The starting design was a 65-residue minibinder against a DUF600 domain-containing protein from Pseudoalteromonas. The two chains were:

Target: MNTEQAYNTIANVLFAHFEPNEQFDRLELKMEIGDGATSREVWKYFNGVSSQPIGKSLPLQAGADLRRAVFFLRDNLLETANEQIWGLTFILYPDSSFNIEYTYEKSDWLKGGE
Starting design: SLGPMVVDFIDGDGRVVTFRFDRDNPSEAMRAHLLALIERYRDDPELHAIARSLLREWEELKAAQ

The two are predicted to dock like this:
């Protein structure tokens, strides 16, 4: 896998999870990444209102695809830039452009007892 | 649903267990699942600590209702 493939994987999962005629200003994947656990949330933003997908569950295979792509991005940033991330927000626009925001601290629940 | 926070626990063998955490509606069924995860990972200190942290979060959310 490479960085472009990882971005494309995330974008494709997000686009496929909403109906083709569904309106949005942006989609967001928020992932938190620990050493033995991860979390994910998917949000739609439209007309100043955020919501989560109605009536759809993310298939297990799509969840696994997201984890693979996000783990690659984490490992690649550590290997090539010496940056340790503990999460990201992938922001996807209707024209297929995107932005990524990284999280450099673990959430409290991922720290466990410390 | 993509609504709740979806948590994947990944053990040393690569086995994945998925937990759906609805932080807006902390249910007794969710609490029972967290207790089961705590027992499941009793010999895995990192995953055990994470499962206990999610139970603490559940307790805090419940108390705030």

The binder sat on the target with two elements. Its first strand paired with a target strand, through backbone hydrogen bonds from Val6, Asp8 and Ile10 to the target's Arg40, Thr38 and Gly36. Met5 lay against the target's Ser39 and Glu41, and Val7 against its Trp109. Asp8 also formed salt bridges with the target's Arg40 and Arg67, while Arg23, in a loop, paired with its Glu41. The binder's second helix covered the other side: Ile50, Ser53 and Leu54 gathered around the target's Trp109, and Ala49 rested on its Gly112.

The structures were computer models, and whether a mutation helped, hurt or did nothing was likewise computed, not measured. Each step changed one residue of the current lead, which at first was the starting design.

Step 1 was Arg23 to Glu, in a loop of the binder. With this mutation, the overall complex was predicted to be more loosely bound, so Arg23 stayed. Arg23 had formed a salt bridge with the target's Glu41. Glu23 put a negative charge near that same negative residue, and the likely reason is repulsion in place of attraction.

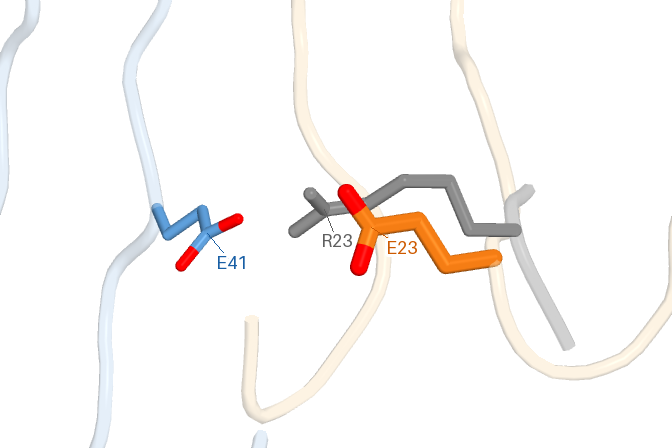
Arg23 to Glu in the binder, with the old side chain in gray, the new one in orange and the target's Glu41 in blue. Dashes in these pictures mark polar contacts in a single prediction; the text counts only contacts that most of the models share.

Step 2 was Val17 to Thr, on the binder's second strand. Following it, the binder–target complex was predicted to show unchanged binding, and the current lead was kept. Neither Val17 nor Thr17 had a steady contact with the target, which probably explains why the swap mattered so little.

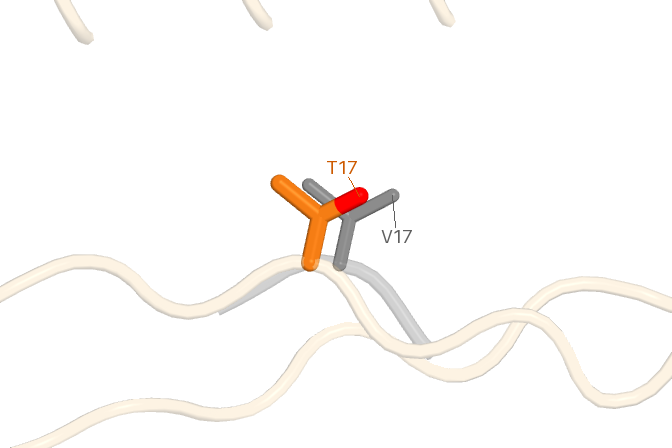
Val17 to Thr in the binder, with no target residue close enough to be drawn.

Step 3 was Ser1 to Glu, at the very start of the binder. The modelled interface was likely equal to that of the current lead, which stayed as it was. Ser1 had only grazed the target's Ser57, and Glu1 only grazed its Trp43. Contacts this light gave the new charge little to act on.

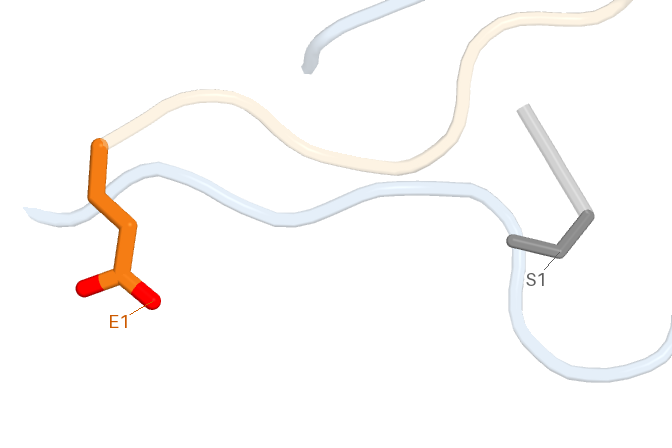
Ser1 to Glu, with the old binder laid onto the new pose and no target residue close enough to be drawn.

Step 4 was Asp8 to Glu, in the middle of the first strand. The mutation was predicted to leave the complex with the target unchanged, and Asp8 was retained. Glu8 kept the backbone hydrogen bond with the target's Thr38 and the salt bridges with its Arg40 and Arg67. Some packing against Arg67 was lost, from residue 8 itself and from the binder's Val16. The shared negative charge probably accounts for the even result.

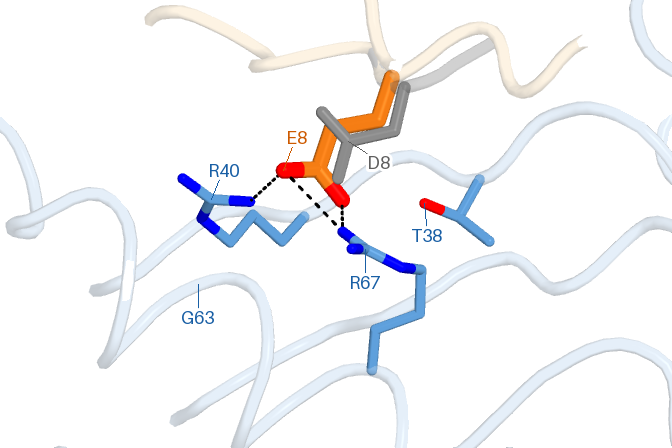
Asp8 to Glu in the binder, beside the target's Thr38, Arg40, Gly63 and Arg67.

Step 5 was Arg56 to Phe, on the second helix. With it, the overall complex was predicted to be just as tightly bound, and the mutation was not carried forward. The side chain of Arg56 had made a hydrogen bond to the backbone of the target's Gly112, whereas Phe56 had no steady contact. That hydrogen bond seems to have contributed little.

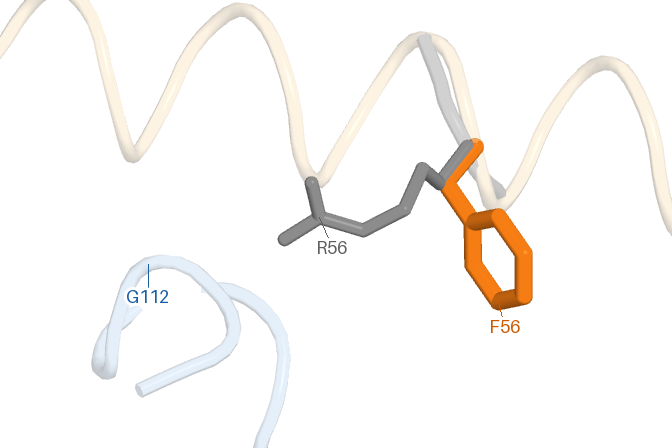
Arg56 to Phe in the binder, near the target's Gly112.

Step 6 was Met5 to Asp, on the first strand. Following this mutation, the binder–target complex was predicted to show badly impaired binding, and Met5 stayed. Met5 had packed against the target's Ser39 and Glu41. The model with Asp5 was too uncertain for its contacts to be read, but a negative charge replacing a nonpolar side chain near Glu41 is a plausible cause.

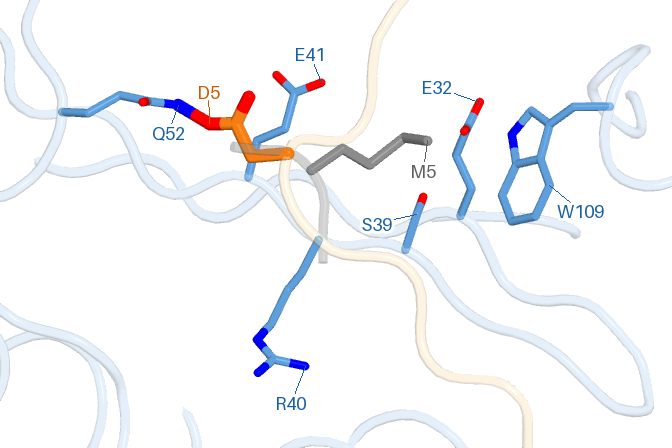
Met5 to Asp in the binder, with the target's Glu32, Ser39, Arg40, Glu41, Gln52 and Trp109.

Step 7 returned to position 8, with Asp8 to Leu. The modelled interface was likely far worse than that of the current lead, so Asp8 stayed again. Leu8 kept the backbone hydrogen bond with the target's Thr38 but lost both salt bridges, resting on its Gly63 instead. Nearby, the binder's Phe9 gained contact with the target's Ala37, and Ile10 moved from its Phe71 to its Arg67. A nonpolar side chain was probably a poor partner for the two arginines.

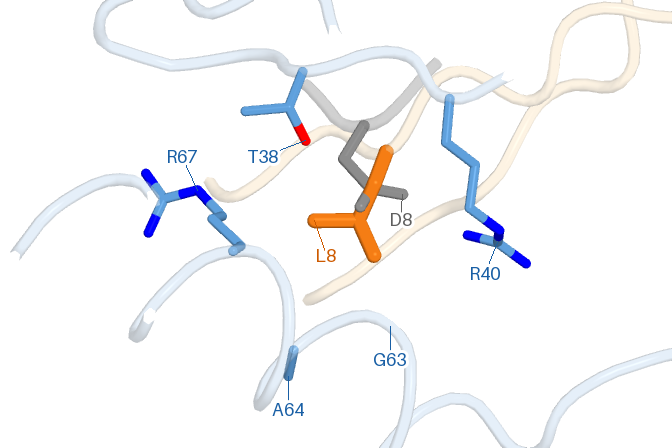
Asp8 to Leu in the binder, beside the target's Thr38, Arg40, Gly63, Ala64 and Arg67.

Step 8 was Val6 to Asp, two residues earlier on the same strand. The mutation was predicted to stabilize the complex with the target, and Asp6 became part of the current lead. Both residues kept the backbone hydrogen bond with the target's Arg40 and packed against it. The one new contact came from elsewhere, a hydrogen bond from the binder's Arg20 to the target's Ser57. These contacts alone do not clearly explain the gain.

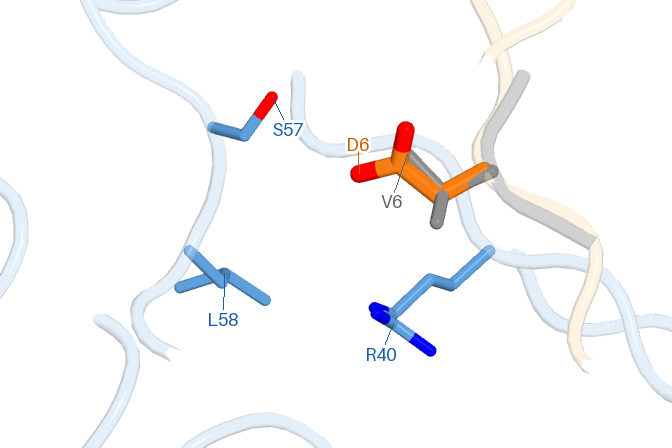
Val6 to Asp in the binder, with the target's Arg40, Ser57 and Leu58.

Step 9 was Asp6 to Glu, at the position just changed. With Glu6, the overall complex was predicted to be just as tightly bound, and Asp6 was kept. Glu6 added a salt bridge with the target's Arg40 and hydrogen bonds to its Ser57 and to the backbone of its Leu58. More contacts in the model did not translate into a better prediction here.

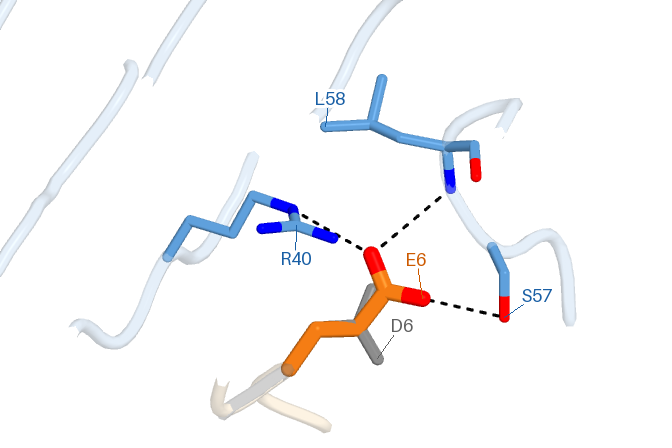
Asp6 to Glu in the binder, with the target's Arg40, Ser57 and Leu58.

Step 10 was Ala49 to Gly, on the second helix. Following this mutation, the binder–target complex was predicted to show improved binding, and Gly49 joined the current lead. Ala49 had packed against the target's Gly112, while Gly49 made only slight contact with its Gly112 and Gly113. The binder's Glu46 and Ile50, however, both gained packing against Gly113. The smaller residue may have let its neighbors come closer.

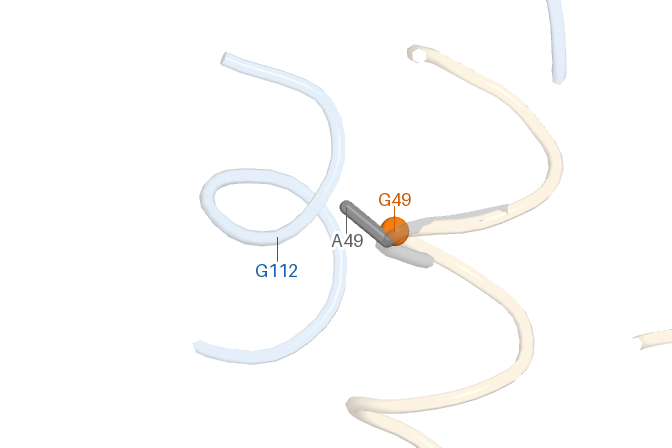
Ala49 to Gly in the binder, next to the target's Gly112.

Step 11 was Leu2 to Trp, in the loop before the first strand. The modelled interface was likely worse than that of the current lead, and Leu2 stayed. Both side chains made the same slight contacts with the target's Glu41 and Trp43, so the contacts do not explain the loss.

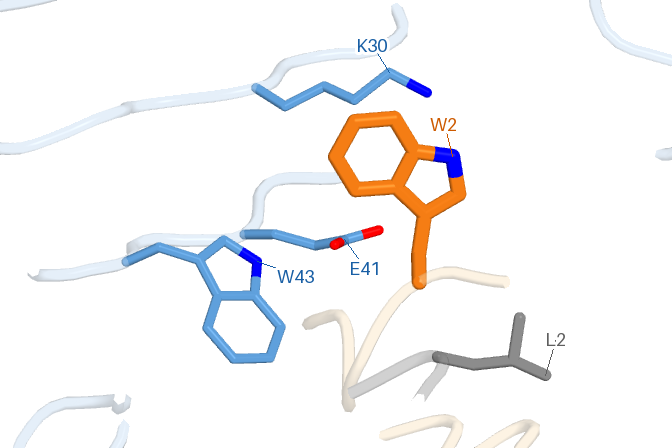
Leu2 to Trp in the binder, with the target's Lys30, Glu41 and Trp43.

Step 12 was Gly49 to Gln, at the helix position changed two steps earlier. It was predicted to destabilize the complex with the target, so Gly49 stayed. Gln49 only skimmed the target's Gly112, Gly113 and Glu114. Meanwhile Glu46 lost its hydrogen bond to the backbone of the target's Gly36, and both Glu46 and Ile50 lost their packing on Gly113. A bulkier side chain probably crowded this close-fitting spot.

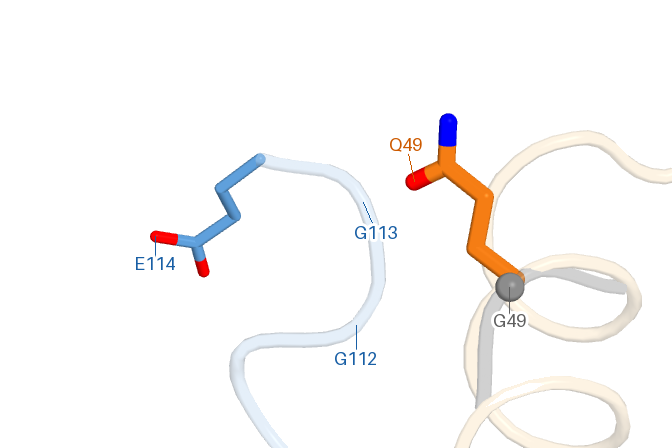
Gly49 to Gln in the binder, next to the target's Gly112, Gly113 and Glu114.

Step 13 was Phe9 to Tyr, on the first strand. With Tyr9, the overall complex was predicted to be much more loosely bound, and Phe9 stayed. Phe9 had touched the target's Gly36 only lightly, and Tyr9 had no steady contact. The larger changes were next door: Asp6 and Arg20 lost their hydrogen bonds to the target's Ser57, and Asp8 lost its packing on Arg67. Perhaps the added polar hydroxyl did not suit its surroundings, but the contacts do not settle that.

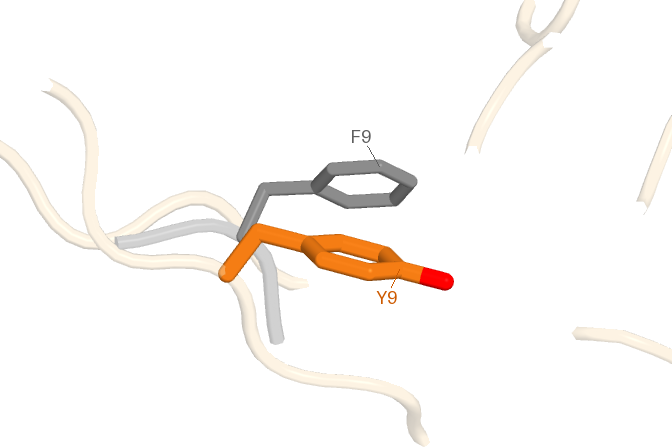
Phe9 to Tyr, with the old binder laid onto the new pose and no target residue close enough to be drawn.

Step 14 was Pro4 to Ile, at the start of the first strand. Following it, the binder–target complex was predicted to show improved binding, and Ile4 entered the current lead. The backbone hydrogen bond from residue 4 to the target's Gln52 remained, though the packing on Gln52 went. Met5 gained packing on the target's Ser39 and Ile10 on its Arg67, while the hydrogen bonds of Asp6 and Arg20 to Ser57 and the packing of Asp8 on Arg67 were lost. With contacts both won and lost, the cause of the gain remains open.

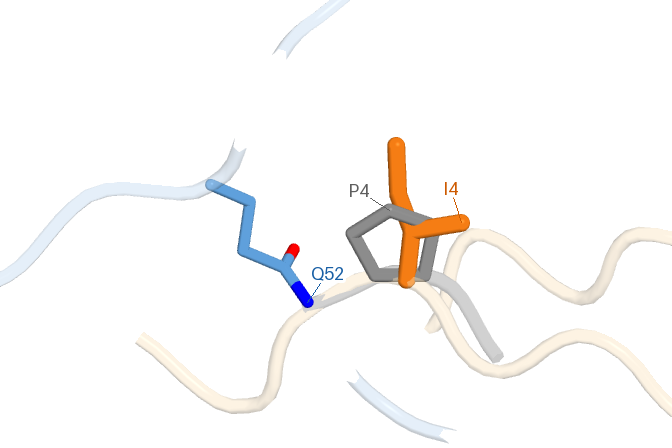
Pro4 to Ile in the binder, beside the target's Gln52.

Step 15 was Asp6 to Val, which put back the starting residue at position 6 in the presence of Ile4 and Gly49. The modelled interface was likely equal to that of the current lead, and Asp6 was kept. Val6 and Asp6 made the same contacts with the target's Arg40. Whatever Asp6 had added earlier no longer showed in this context.

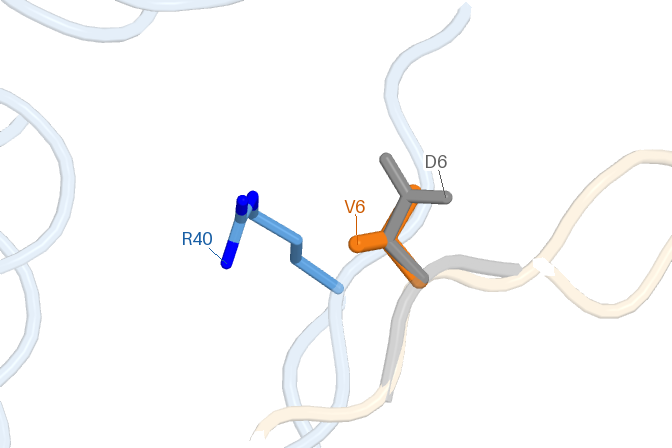
Asp6 to Val in the binder, beside the target's Arg40.

Step 16 was Ile4 to Asp. The mutation was predicted to destabilize the complex with the target, and Ile4 stayed. Asp4 kept the backbone hydrogen bond to the target's Gln52, so that bond cannot account for the difference. More likely, a charged side chain suited this spot less well than a nonpolar one.

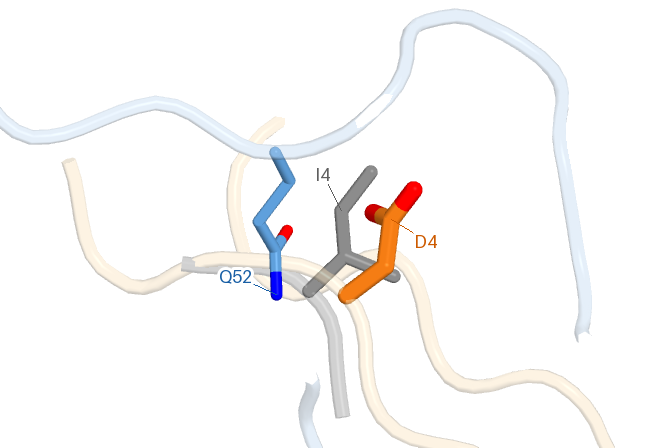
Ile4 to Asp in the binder, beside the target's Gln52.

Step 17 was Glu46 to Ser, on the second helix. With Ser46, the overall complex was predicted to be just as tightly bound, and Glu46 was kept. Glu46 had sat near the like-charged Asp35 of the target, with its side chain hydrogen-bonded to the backbone of Gly36. Ser46 removed that charge and bonded to the backbone of Gly113 instead. One hydrogen bond replacing another may explain the even result.

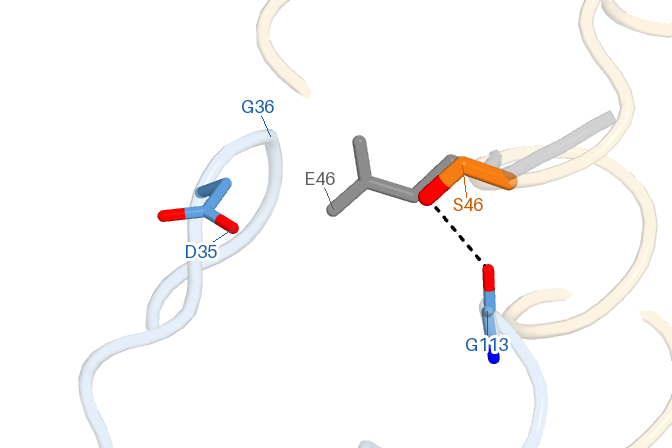
Glu46 to Ser in the binder, with the target's Asp35, Gly36 and Gly113.

Step 18 was Asp8 to Asn. Following this mutation, the binder–target complex was predicted to show unchanged binding, and Asp8 was kept. Asn8 held the backbone hydrogen bond with the target's Thr38 but lost the salt bridges with Arg40 and Arg67. The binder's Asp6 picked up a salt bridge with Arg40, which may have compensated in part. A polar side chain seemed to be enough at position 8, even without a charge.

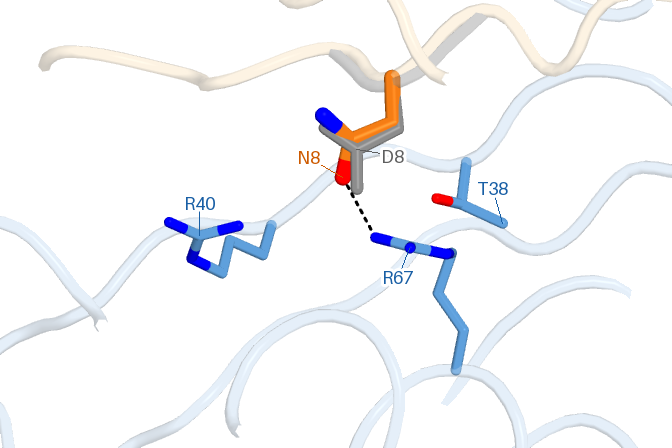
Asp8 to Asn in the binder, beside the target's Thr38, Arg40 and Arg67.

Step 19 was Leu54 to Tyr, on the second helix. The modelled interface was likely far worse than that of the current lead, and Leu54 stayed. Leu54 had packed against the target's Trp109, while Tyr54 had no steady contact and the binder settled in a different pose. The larger, more polar side chain probably did not fit where leucine had.

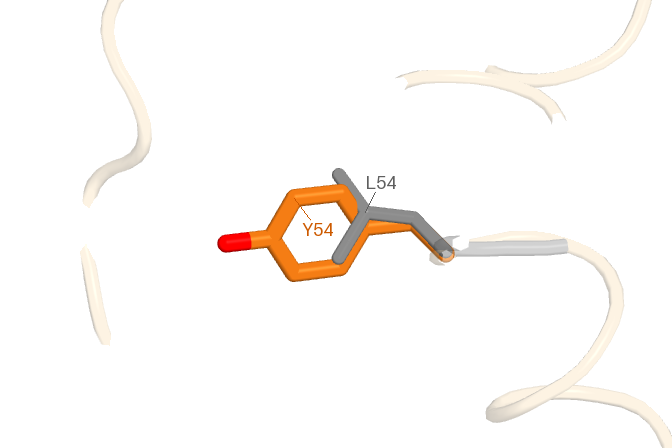
Leu54 to Tyr, with the old binder laid onto the new pose and no target residue close enough to be drawn.

The best design overall was therefore the lead from step 14, carrying Pro4 to Ile, Val6 to Asp and Ala49 to Gly. It was predicted to bind far better than the starting design.

Final design: SLGIMDVDFIDGDGRVVTFRFDRDNPSEAMRAHLLALIERYRDDPELHGIARSLLREWEELKAAQ

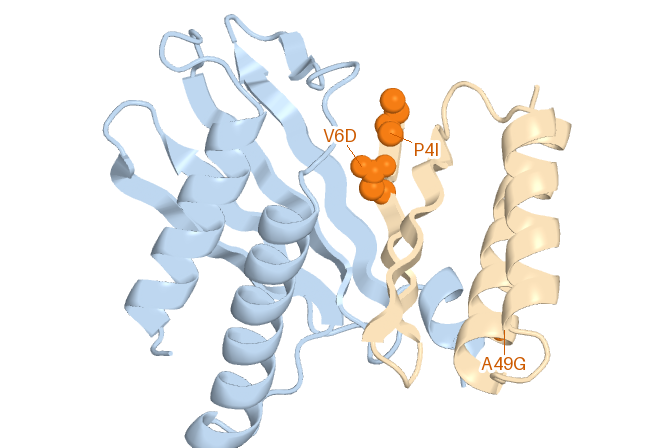
The whole final complex, with the target in pale blue, the binder in pale orange and the side chains that differ from the start as orange spheres.

What this target wanted, as far as the predictions go, was a strand laid along its own strand at Gly36 to Arg40 and a helix packed against Trp109 and the glycines at 112 and 113.

On the binder's strand, the predictions favored a nonpolar side chain at position 4, with Ile ahead of both Pro and Asp, and Met over Asp at position 5, near the target's Glu41. Position 8 called for a polar side chain facing Arg40 and Arg67: Asp, Glu and Asn came out level, and Leu far behind. Phe was strongly favored over Tyr at position 9, for reasons that stayed unclear. Position 6 was tolerant. Asp beat Val at first, but the two were level once Ile4 and Gly49 were present, so the benefit of Asp6 is uncertain.

In the loops, a positive charge at position 23 suited the target's Glu41 and a negative one did not, while Leu2 was favored over Trp. On the helix, position 49 favored the smallest residue, with Gly ahead of Ala and Gln, and position 54 favored Leu against Trp109. Val7, Ile50 and Ser53 also touched Trp109 but were never varied, so their importance is only suggested by their contacts.

Positions 1, 17, 46 and 56 accepted the single change tried at each, which makes them reasonable places to adjust other properties. The changes to avoid were negative charge near Glu41, a nonpolar residue between the two arginines, bulk beside Gly112 and Gly113, and the loss of Leu54 from Trp109.